Reshaping a helical minibinder against an Archangium DUF721 protein

The binder covers a leucine-rich helical surface near the N-terminus of a DUF721 domain-containing protein from Archangium, along with the neighbouring loops. Arginines and glutamines border this greasy strip, which the 77-residue minibinder meets mainly with its second and third helices. All structures and binding effects described here are computed, not measured.

Target sequence: MMLPTMARRDPQTLEQLLPRVLARLAEQSGKAQSLVPVWNATVGPHISKHTRPYTLEAGELVITVASAEWAHTLSRQEPSLREQLNARLGTGAVSALVFRLE

Starting binder: SESEELRRLFERYMRRLRRLIKALQGKMSEEDMEELRELADAFVREFKVASIERKRKIVEQLAILVDIVAEVVKDNQ

Co-folded model of the target and the binder:
């Protein structure tokens, strides 16, 4: 078997890099404000009027919402919304969406 | 052709991304900057070999990344 030390360190893929870089960028701003464009694109104008990305830490994206009804409705859809968001951001970029009253 | 149109769009977003990355230099750790540059390189590598359908997806992801980095640059003014 060839030795693993032959300078074959495979370049990292988009799937590997994008979630890590996005987390770092969100952290750099101190808030998840940098994720507002991708959130709005994911959920559309109706939902985006009542929601806002707040923080992204350790894969948990907290979205503040305008009402308890919004929190309830969106929490039921969490798996689908997370999948749609990660389809844009990259597999595994967000591990959980949490909807919280402002 | 759609392939040629996607290539032109990709190159335009990539140029903007690289300018934004330069604007972030000194404002993020060198490790983070290196990963951002590596990400830009990964976009180039994967776009080259992608099917037309995958190219559309890559251009969409790149456009989103450009918007995100632009916001970070603005926040660090």
């Amino acid at each position: 078997m060839m030795l693993p030390t032959m300078a074959r360190r495979d370049p990292q893929t988009l799937e590997q890099l994008l979630p890590r870089v996005l987390a770092r960028l969100a952290e750099q701003s101190g808030k998840a404000q940098s994720l507002v464009p991708v959130w709005n694109a994911t959920v559309g104008p109706h939902i985006s009027k009542h929601t806002r990305p707040y923080t992204l830490e350790a894969g948990e994206l907290v979205i503040t919402v305008a009402s308890a009804e919004w929190a309830h409705t969106l929490s039921r859809q969490e798996p689908s919304l997370r999948e749609q968001l990660n389809a844009r951001l990259g597999t595994g970029a967000v591990s959980a969406l949490v909807f919280r009253l402002e | 052709s759609e392939s040629e149109e996607l290539r032109r769009l990709f190159e335009r977003y990539m140029r903007r991304l690289r300018r934004l990355i330069k604007a972030l230099q000194g404002k993020m750790s060198e490790e983070d900057m290196e990963e951002l540059r590596e990400l830009a390189d990964a976009f180039v590598r994967e776009f080259k070999v992608a099917s037309i359908e995958r190219k559309r997806k890559i251009v969409e992801q790149l456009a989103i990344l450009v918007d995100i980095v632009a916001e970070v640059v603005k926040d660090n003014q």

Mutations are always in the binder. Each mutant is made from, and compared with, the working design, meaning the best one so far.

What does M28I/D75A do? The binder's loop residue Met28 rests on target Leu25 and Gln28, while Asp75 in helix 3 grazes target Ser29. Prediction: The ranking holds level, and the starting binder stays. Ile28 keeps only Gln28, and Ala75 has no lasting contact, so the lost contacts seem to matter little.

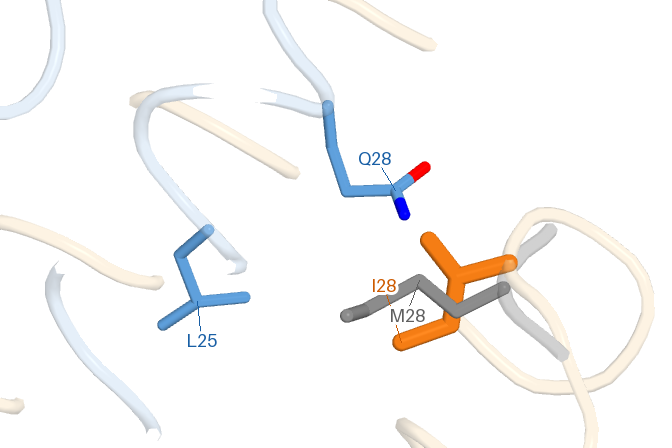
M28I beside target Leu25 and Gln28, with the old side chain gray, the new one orange and target residues blue. Dashes in these pictures mark polar contacts in a single prediction; some don't hold up in repeat predictions, and the text doesn't count them.

How does K27N/L39A fare? Loop residue Lys27 hydrogen-bonds through its backbone to target Gln28, and Leu39 in helix 2 lies against target Leu17, Leu18 and Val21. Prediction: It ranks about the same and is set aside. Asn27 keeps the bond, which needs no particular side chain. Ala39 hardly reaches the target, but binder Phe43 and Val69 pick up target Leu18 and Leu25, perhaps compensating.

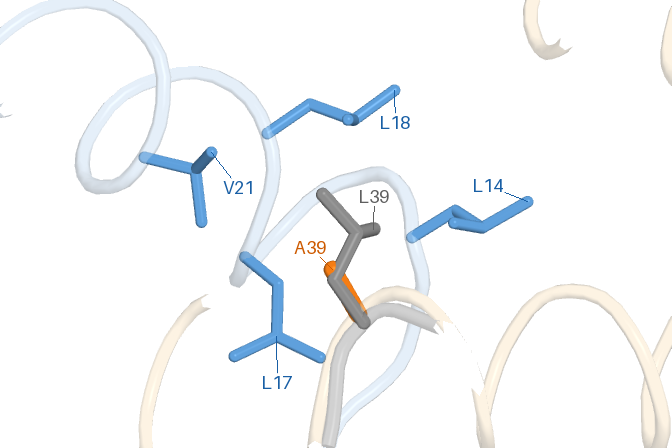
L39A with target Leu14, Leu17, Leu18 and Val21.

What follows from R45F/E46L in helix 2? Arg45 leans on target Pro11 and hydrogen-bonds to the Gln12 backbone. Glu46 touches target Leu14 and bonds to its backbone. Prediction: The mutant ranks far worse and is dropped. No reliable bound arrangement emerges. Two greasy side chains may leave the target's backbone groups without polar partners, though the blame cannot be divided.

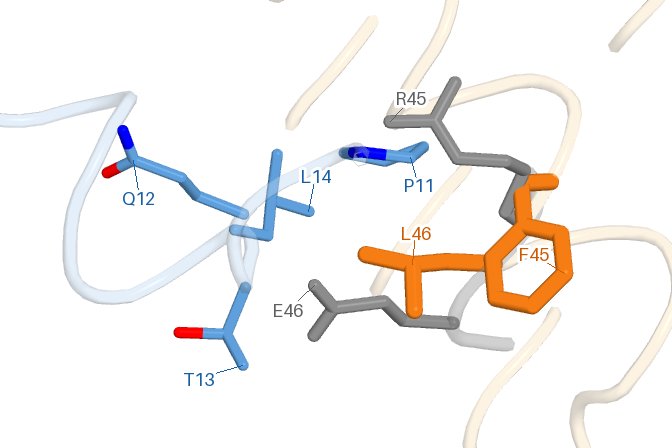
R45F/E46L near target Pro11, Gln12, Thr13 and Leu14.

And E46D/Q61L? This shortens Glu46, the partner of target Leu14, and replaces Gln61 in helix 3, which skims target Leu14, Leu18, Arg88 and Gly90. Prediction: A tie leaves the working design in place. Asp46 still touches Leu14 without the hydrogen bond, and Leu61 settles on Leu18. The gain and loss may cancel, or both may be minor.

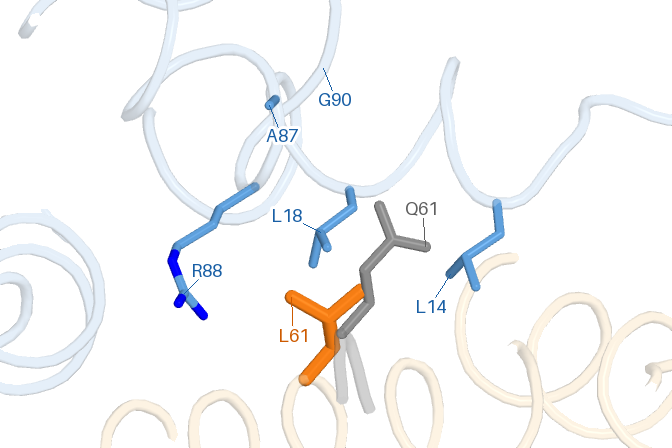
Q61L among target Leu14, Leu18, Arg88 and Gly90.

What happens with D32E/R45K, which preserves both charges? Asp32 in helix 2 forms a salt bridge with target Arg24, and Arg45 holds target Pro11 and Gln12. Prediction: Little changes, and neither mutation is kept. Glu32 stays against Arg24 and hydrogen-bonds to target Gln28, while binder Glu35 takes over the salt bridge. Lys45 only brushes Pro11, suggesting that the arginine's hydrogen bond is dispensable.

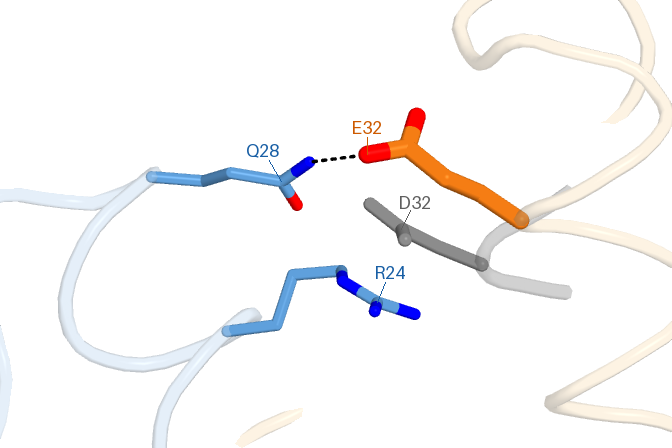
D32E with target Arg24 and Gln28.

Where does E38R/I68V rank? Glu38 in helix 2 hydrogen-bonds to target Gln12 and touches Leu17. Ile68 in helix 3 sits on target Leu25 and Ser34. Prediction: It lands alongside the working design, which stays. Arg38 retains Leu17 but loses the bond. The smaller Val68 adds target Leu22 and Pro37 to its contacts, without net benefit.

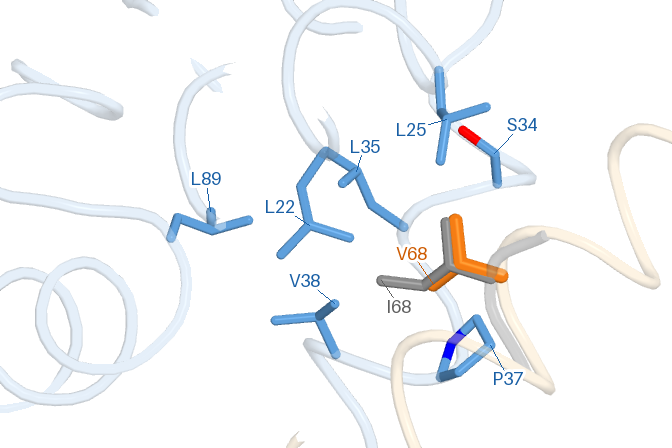
I68V among target Leu22, Leu25, Ser34 and Pro37.

What about E46K/I58P? Glu46 bonds to the backbone of target Leu14, which Ile58 in helix 3 lightly touches. Prediction: The result is even, so both are left behind. Lys46 stays on Leu14 and trades the hydrogen bond for a salt bridge with target Glu15, while Pro58 loses touch. Position 46 apparently accepts either charge.

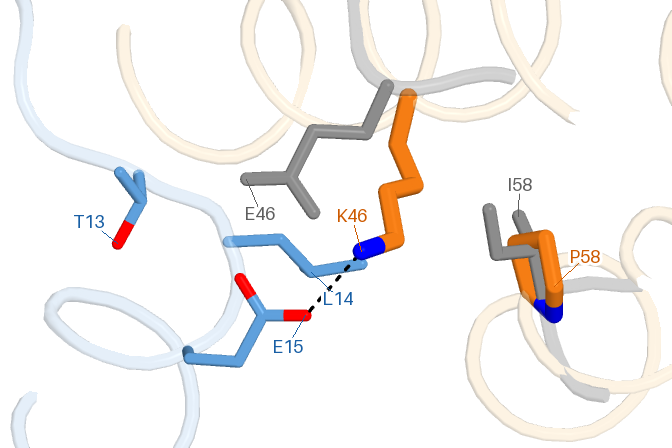
E46K/I58P near target Thr13, Leu14 and Glu15.

How does E35L/I68V compare? Glu35 in helix 2 pairs with target Arg20, and Ile68 contacts target Leu25 and Ser34. Prediction: It ranks no better or worse and is not adopted. Leu35 gives up the salt bridge for glancing contacts along the target helix, and Val68 again reaches Leu22 and Pro37. The bridge may be worth little, as is common for exposed ion pairs.

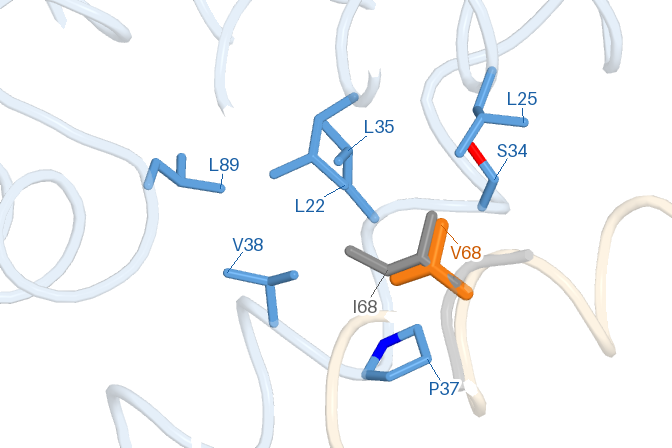
I68V shown against target Leu22, Leu25, Ser34 and Pro37.

What comes of I64Q/D75A? Ile64 in helix 3 presses on target Val38 and Arg88, and Asp75 just reaches target Ser29. Prediction: This mutant outperforms in silico and becomes the working design. Gln64 lies lightly by target Ser34 and Pro37, and Ala75 has no stable partner. Binder Glu35 gains target Val21, but salt bridges to target Arg24 and Arg88 disappear, so the contacts do not readily explain the gain. D75A brought no benefit alongside M28I, which hints at Gln64 without isolating it.

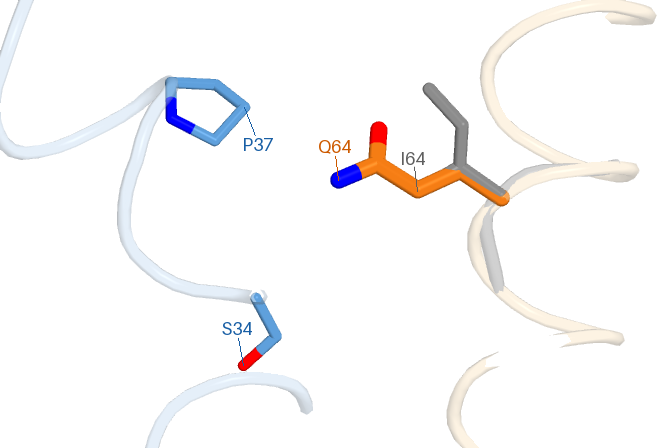
I64Q with target Ser34 and Pro37, the old binder laid onto the new pose.

What is the effect of L36M/I68A? Leu36 in helix 2 grazes target Val21, and Ile68 still lies on target Leu25 and Ser34. Prediction: It ranks better, and both mutations carry forward. Met36 skims Val21 and Leu25, and Ala68 keeps Leu25. Binder Gln64 now touches target Leu22 and hydrogen-bonds to the Ser34 backbone, while binder Asp32 regains its bridge to Arg24. Less bulk at 68 may let helix 3 settle, although Met36 could also contribute.

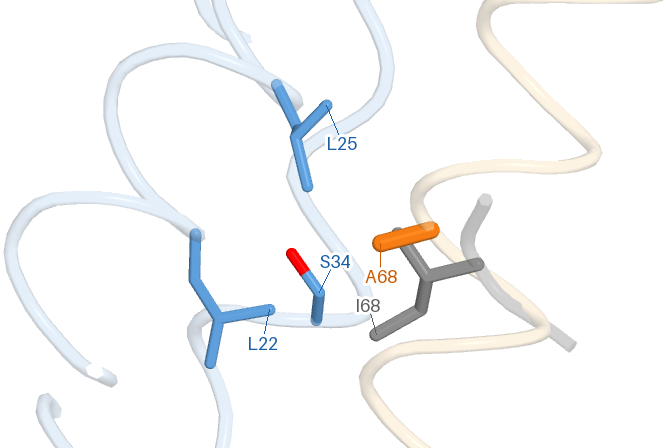
I68A with target Leu22, Leu25 and Ser34.

How does R16D/E35L turn out? Arg16 in helix 1 makes no regular contact with the target, whereas Glu35 pairs with target Arg20 and touches Val21. Prediction: The ranking is essentially unchanged, as is the working design. Asp16 also stays off the interface. Leu35 lies against Arg20 and Val21, so nonpolar contact may substitute for the salt bridge.

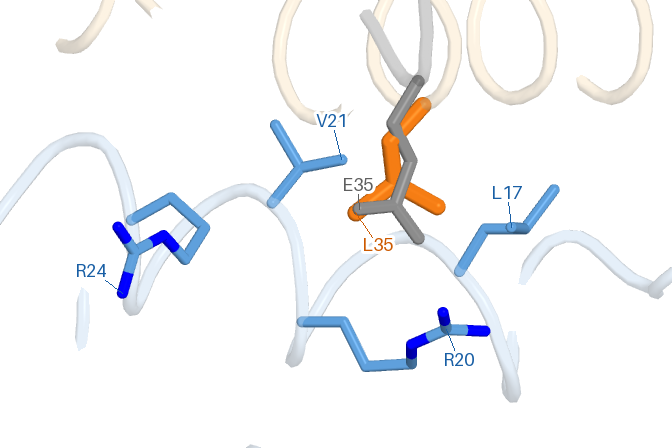
E35L beside target Leu17, Arg20, Val21 and Arg24.

And L39Y/L65I? Leu39 sits among target Leu17, Leu18 and Val21, and Leu65 in helix 3 also meets Leu18. Prediction: It underperforms badly in silico and is discarded. The complex cannot be modelled with confidence. Tyrosine may be too large and polar for this patch, though the branching of Ile65 close to the backbone could also disturb the fit.

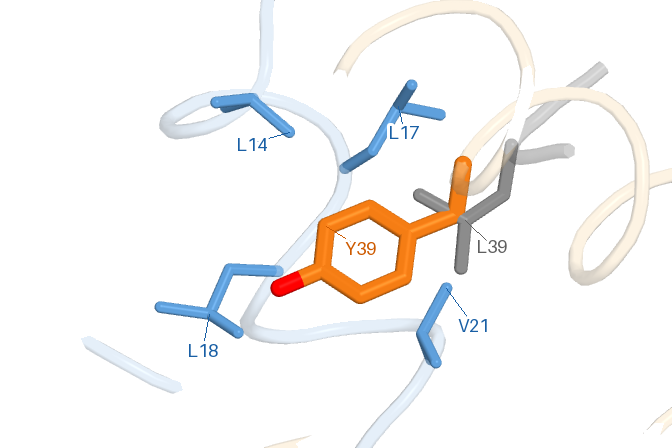
L39Y with target Leu14, Leu17, Leu18 and Val21.

What do the two phenylalanines of M36F/L39F do? Met36 brushes target Val21 and Leu25, beside Leu39 on target Leu17, Leu18 and Val21. Prediction: The mutant ranks much worse and is not kept. Phe36 contacts Leu25 and Phe39 adds Leu14, but binder Met28, Glu35 and Arg45 lose their hold on target Leu25, Val21 and Pro11, respectively. The rings may prop helix 2 away. Both mutants with an aromatic at 39 fare poorly, although each carries a second mutation.

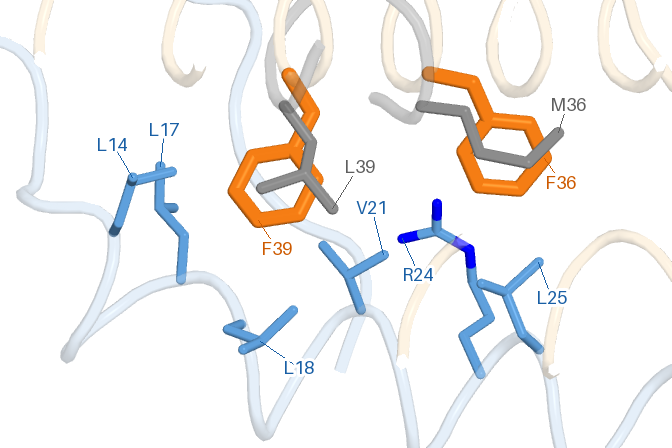
M36F/L39F along target Leu14, Leu17, Leu18, Val21 and Leu25.

How does E71R/A75N perform in helix 3? In the working design, Glu71 forms a salt bridge with target Lys31, and Ala75 grazes target Gln28 and Ser29. Prediction: It comes out level and is passed over. Arg71 lies along Ser29 and Lys31, and Asn75 hydrogen-bonds to the Ser29 backbone. These contacts may offset the lost charge pairing.

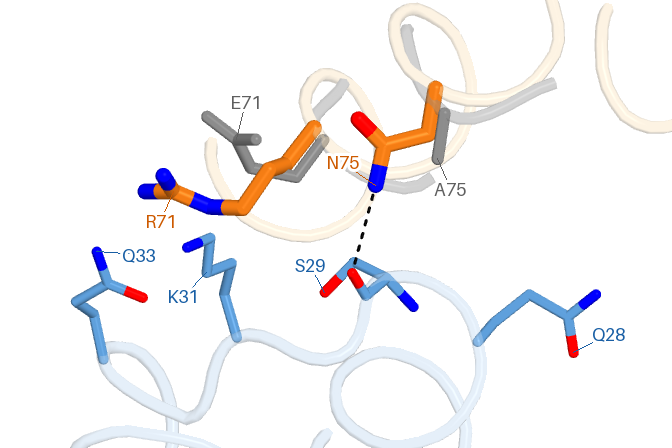
E71R/A75N near target Gln28, Ser29 and Lys31.

What about A68V/V72E? Ala68 touches target Leu25, and Val72, a helical turn further on, covers target Leu25, Gln28 and Ser29. Prediction: The two designs rank alike, so the working design stands. Val68 gains target Leu22 as binder Gln64 loses it, which looks like a simple exchange. Glu72 keeps Leu25 and Gln28, probably through its nonpolar stem.

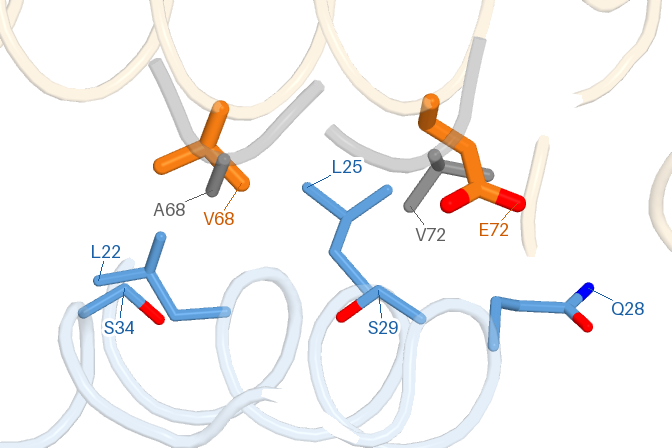
A68V/V72E with target Leu22, Leu25, Gln28 and Ser29.

Where does V69A/V72A land? Both helix 3 valines rest on target Leu25, with Val72 also meeting Gln28 and Ser29. Prediction: The mutant outperforms in silico and takes over as the working design. The alanines touch the target only lightly, but binder Met28 and Asp32 gain packing against target Arg24, and Glu35 against Arg20. Trimming may let the binder seat more comfortably, and alanine also favors helices more than valine does. Neither mutation is tested alone.

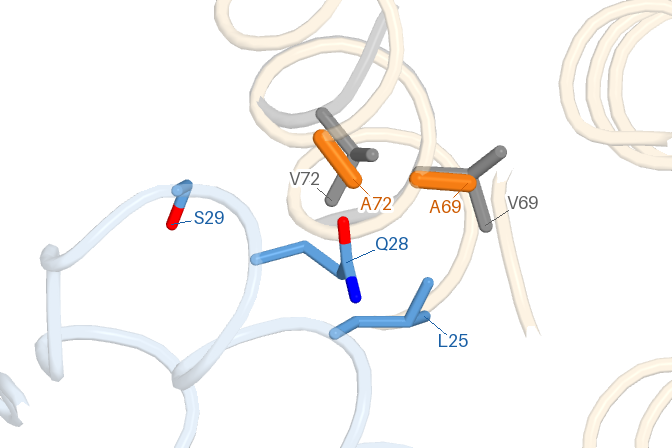
V69A/V72A beside target Leu25, Gln28 and Ser29.

What does A68L/E71K bring? Ala68 contacts target Leu25, and Glu71 lies against target Lys31 in a salt bridge. Prediction: It ranks far worse, and the working design is retained. Leu68 reaches target Leu22, Leu25 and Ala26, while Lys71 leaves Lys31 and merely skims Ser29. Crowding, charge repulsion or both could be responsible. Earlier designs accommodate Ile68 and Arg71, so neither bulk nor charge alone is a sure explanation.

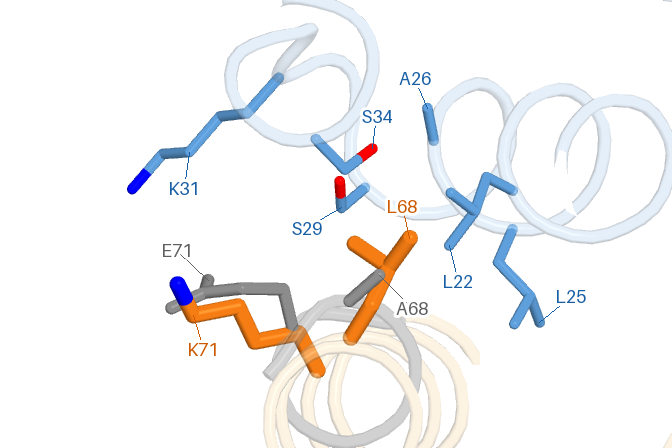
A68L/E71K among target Leu22, Leu25, Ala26, Ser29 and Lys31.

The best design overall carries L36M/I64Q/I68A/V69A/V72A/D75A. It ranks far better than the start, with a confidently predicted interface.

Final binder: SESEELRRLFERYMRRLRRLIKALQGKMSEEDMEEMRELADAFVREFKVASIERKRKIVEQLAQLVDAAAEAVKANQ

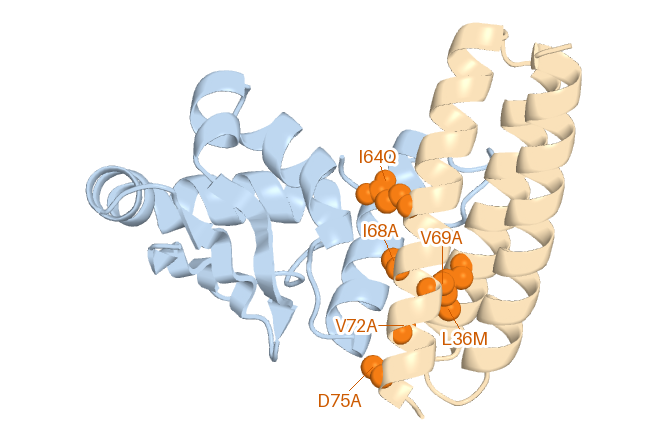
The final complex, with the target pale blue, the binder pale orange and side chains that differ from the start as orange spheres.

The predictions favor a binder that covers the target's Leu14, Leu17, Leu18 and Val21 with nonpolar side chains, here Leu39, Phe43 and Leu65, supported by Met36. Facing target Leu25, they favor small residues, with alanines at binder positions 68, 69 and 72. Binder Gln64 suits the spot where target Leu22 meets an available backbone group at Ser34.

Around the rim, binder Asp32, Glu35 and Glu71 complement target Arg24, Arg20 and Lys31, while Glu38, Arg45 and Glu46 supply hydrogen bonds near target Gln12 and Leu14. Each of these tolerates some substitution. The predictions argue against making 45 and 46 both hydrophobic, placing aromatics at 39, or combining Leu68 with Lys71. Because mutations come in pairs, these lessons are firmer for combinations than for single residues.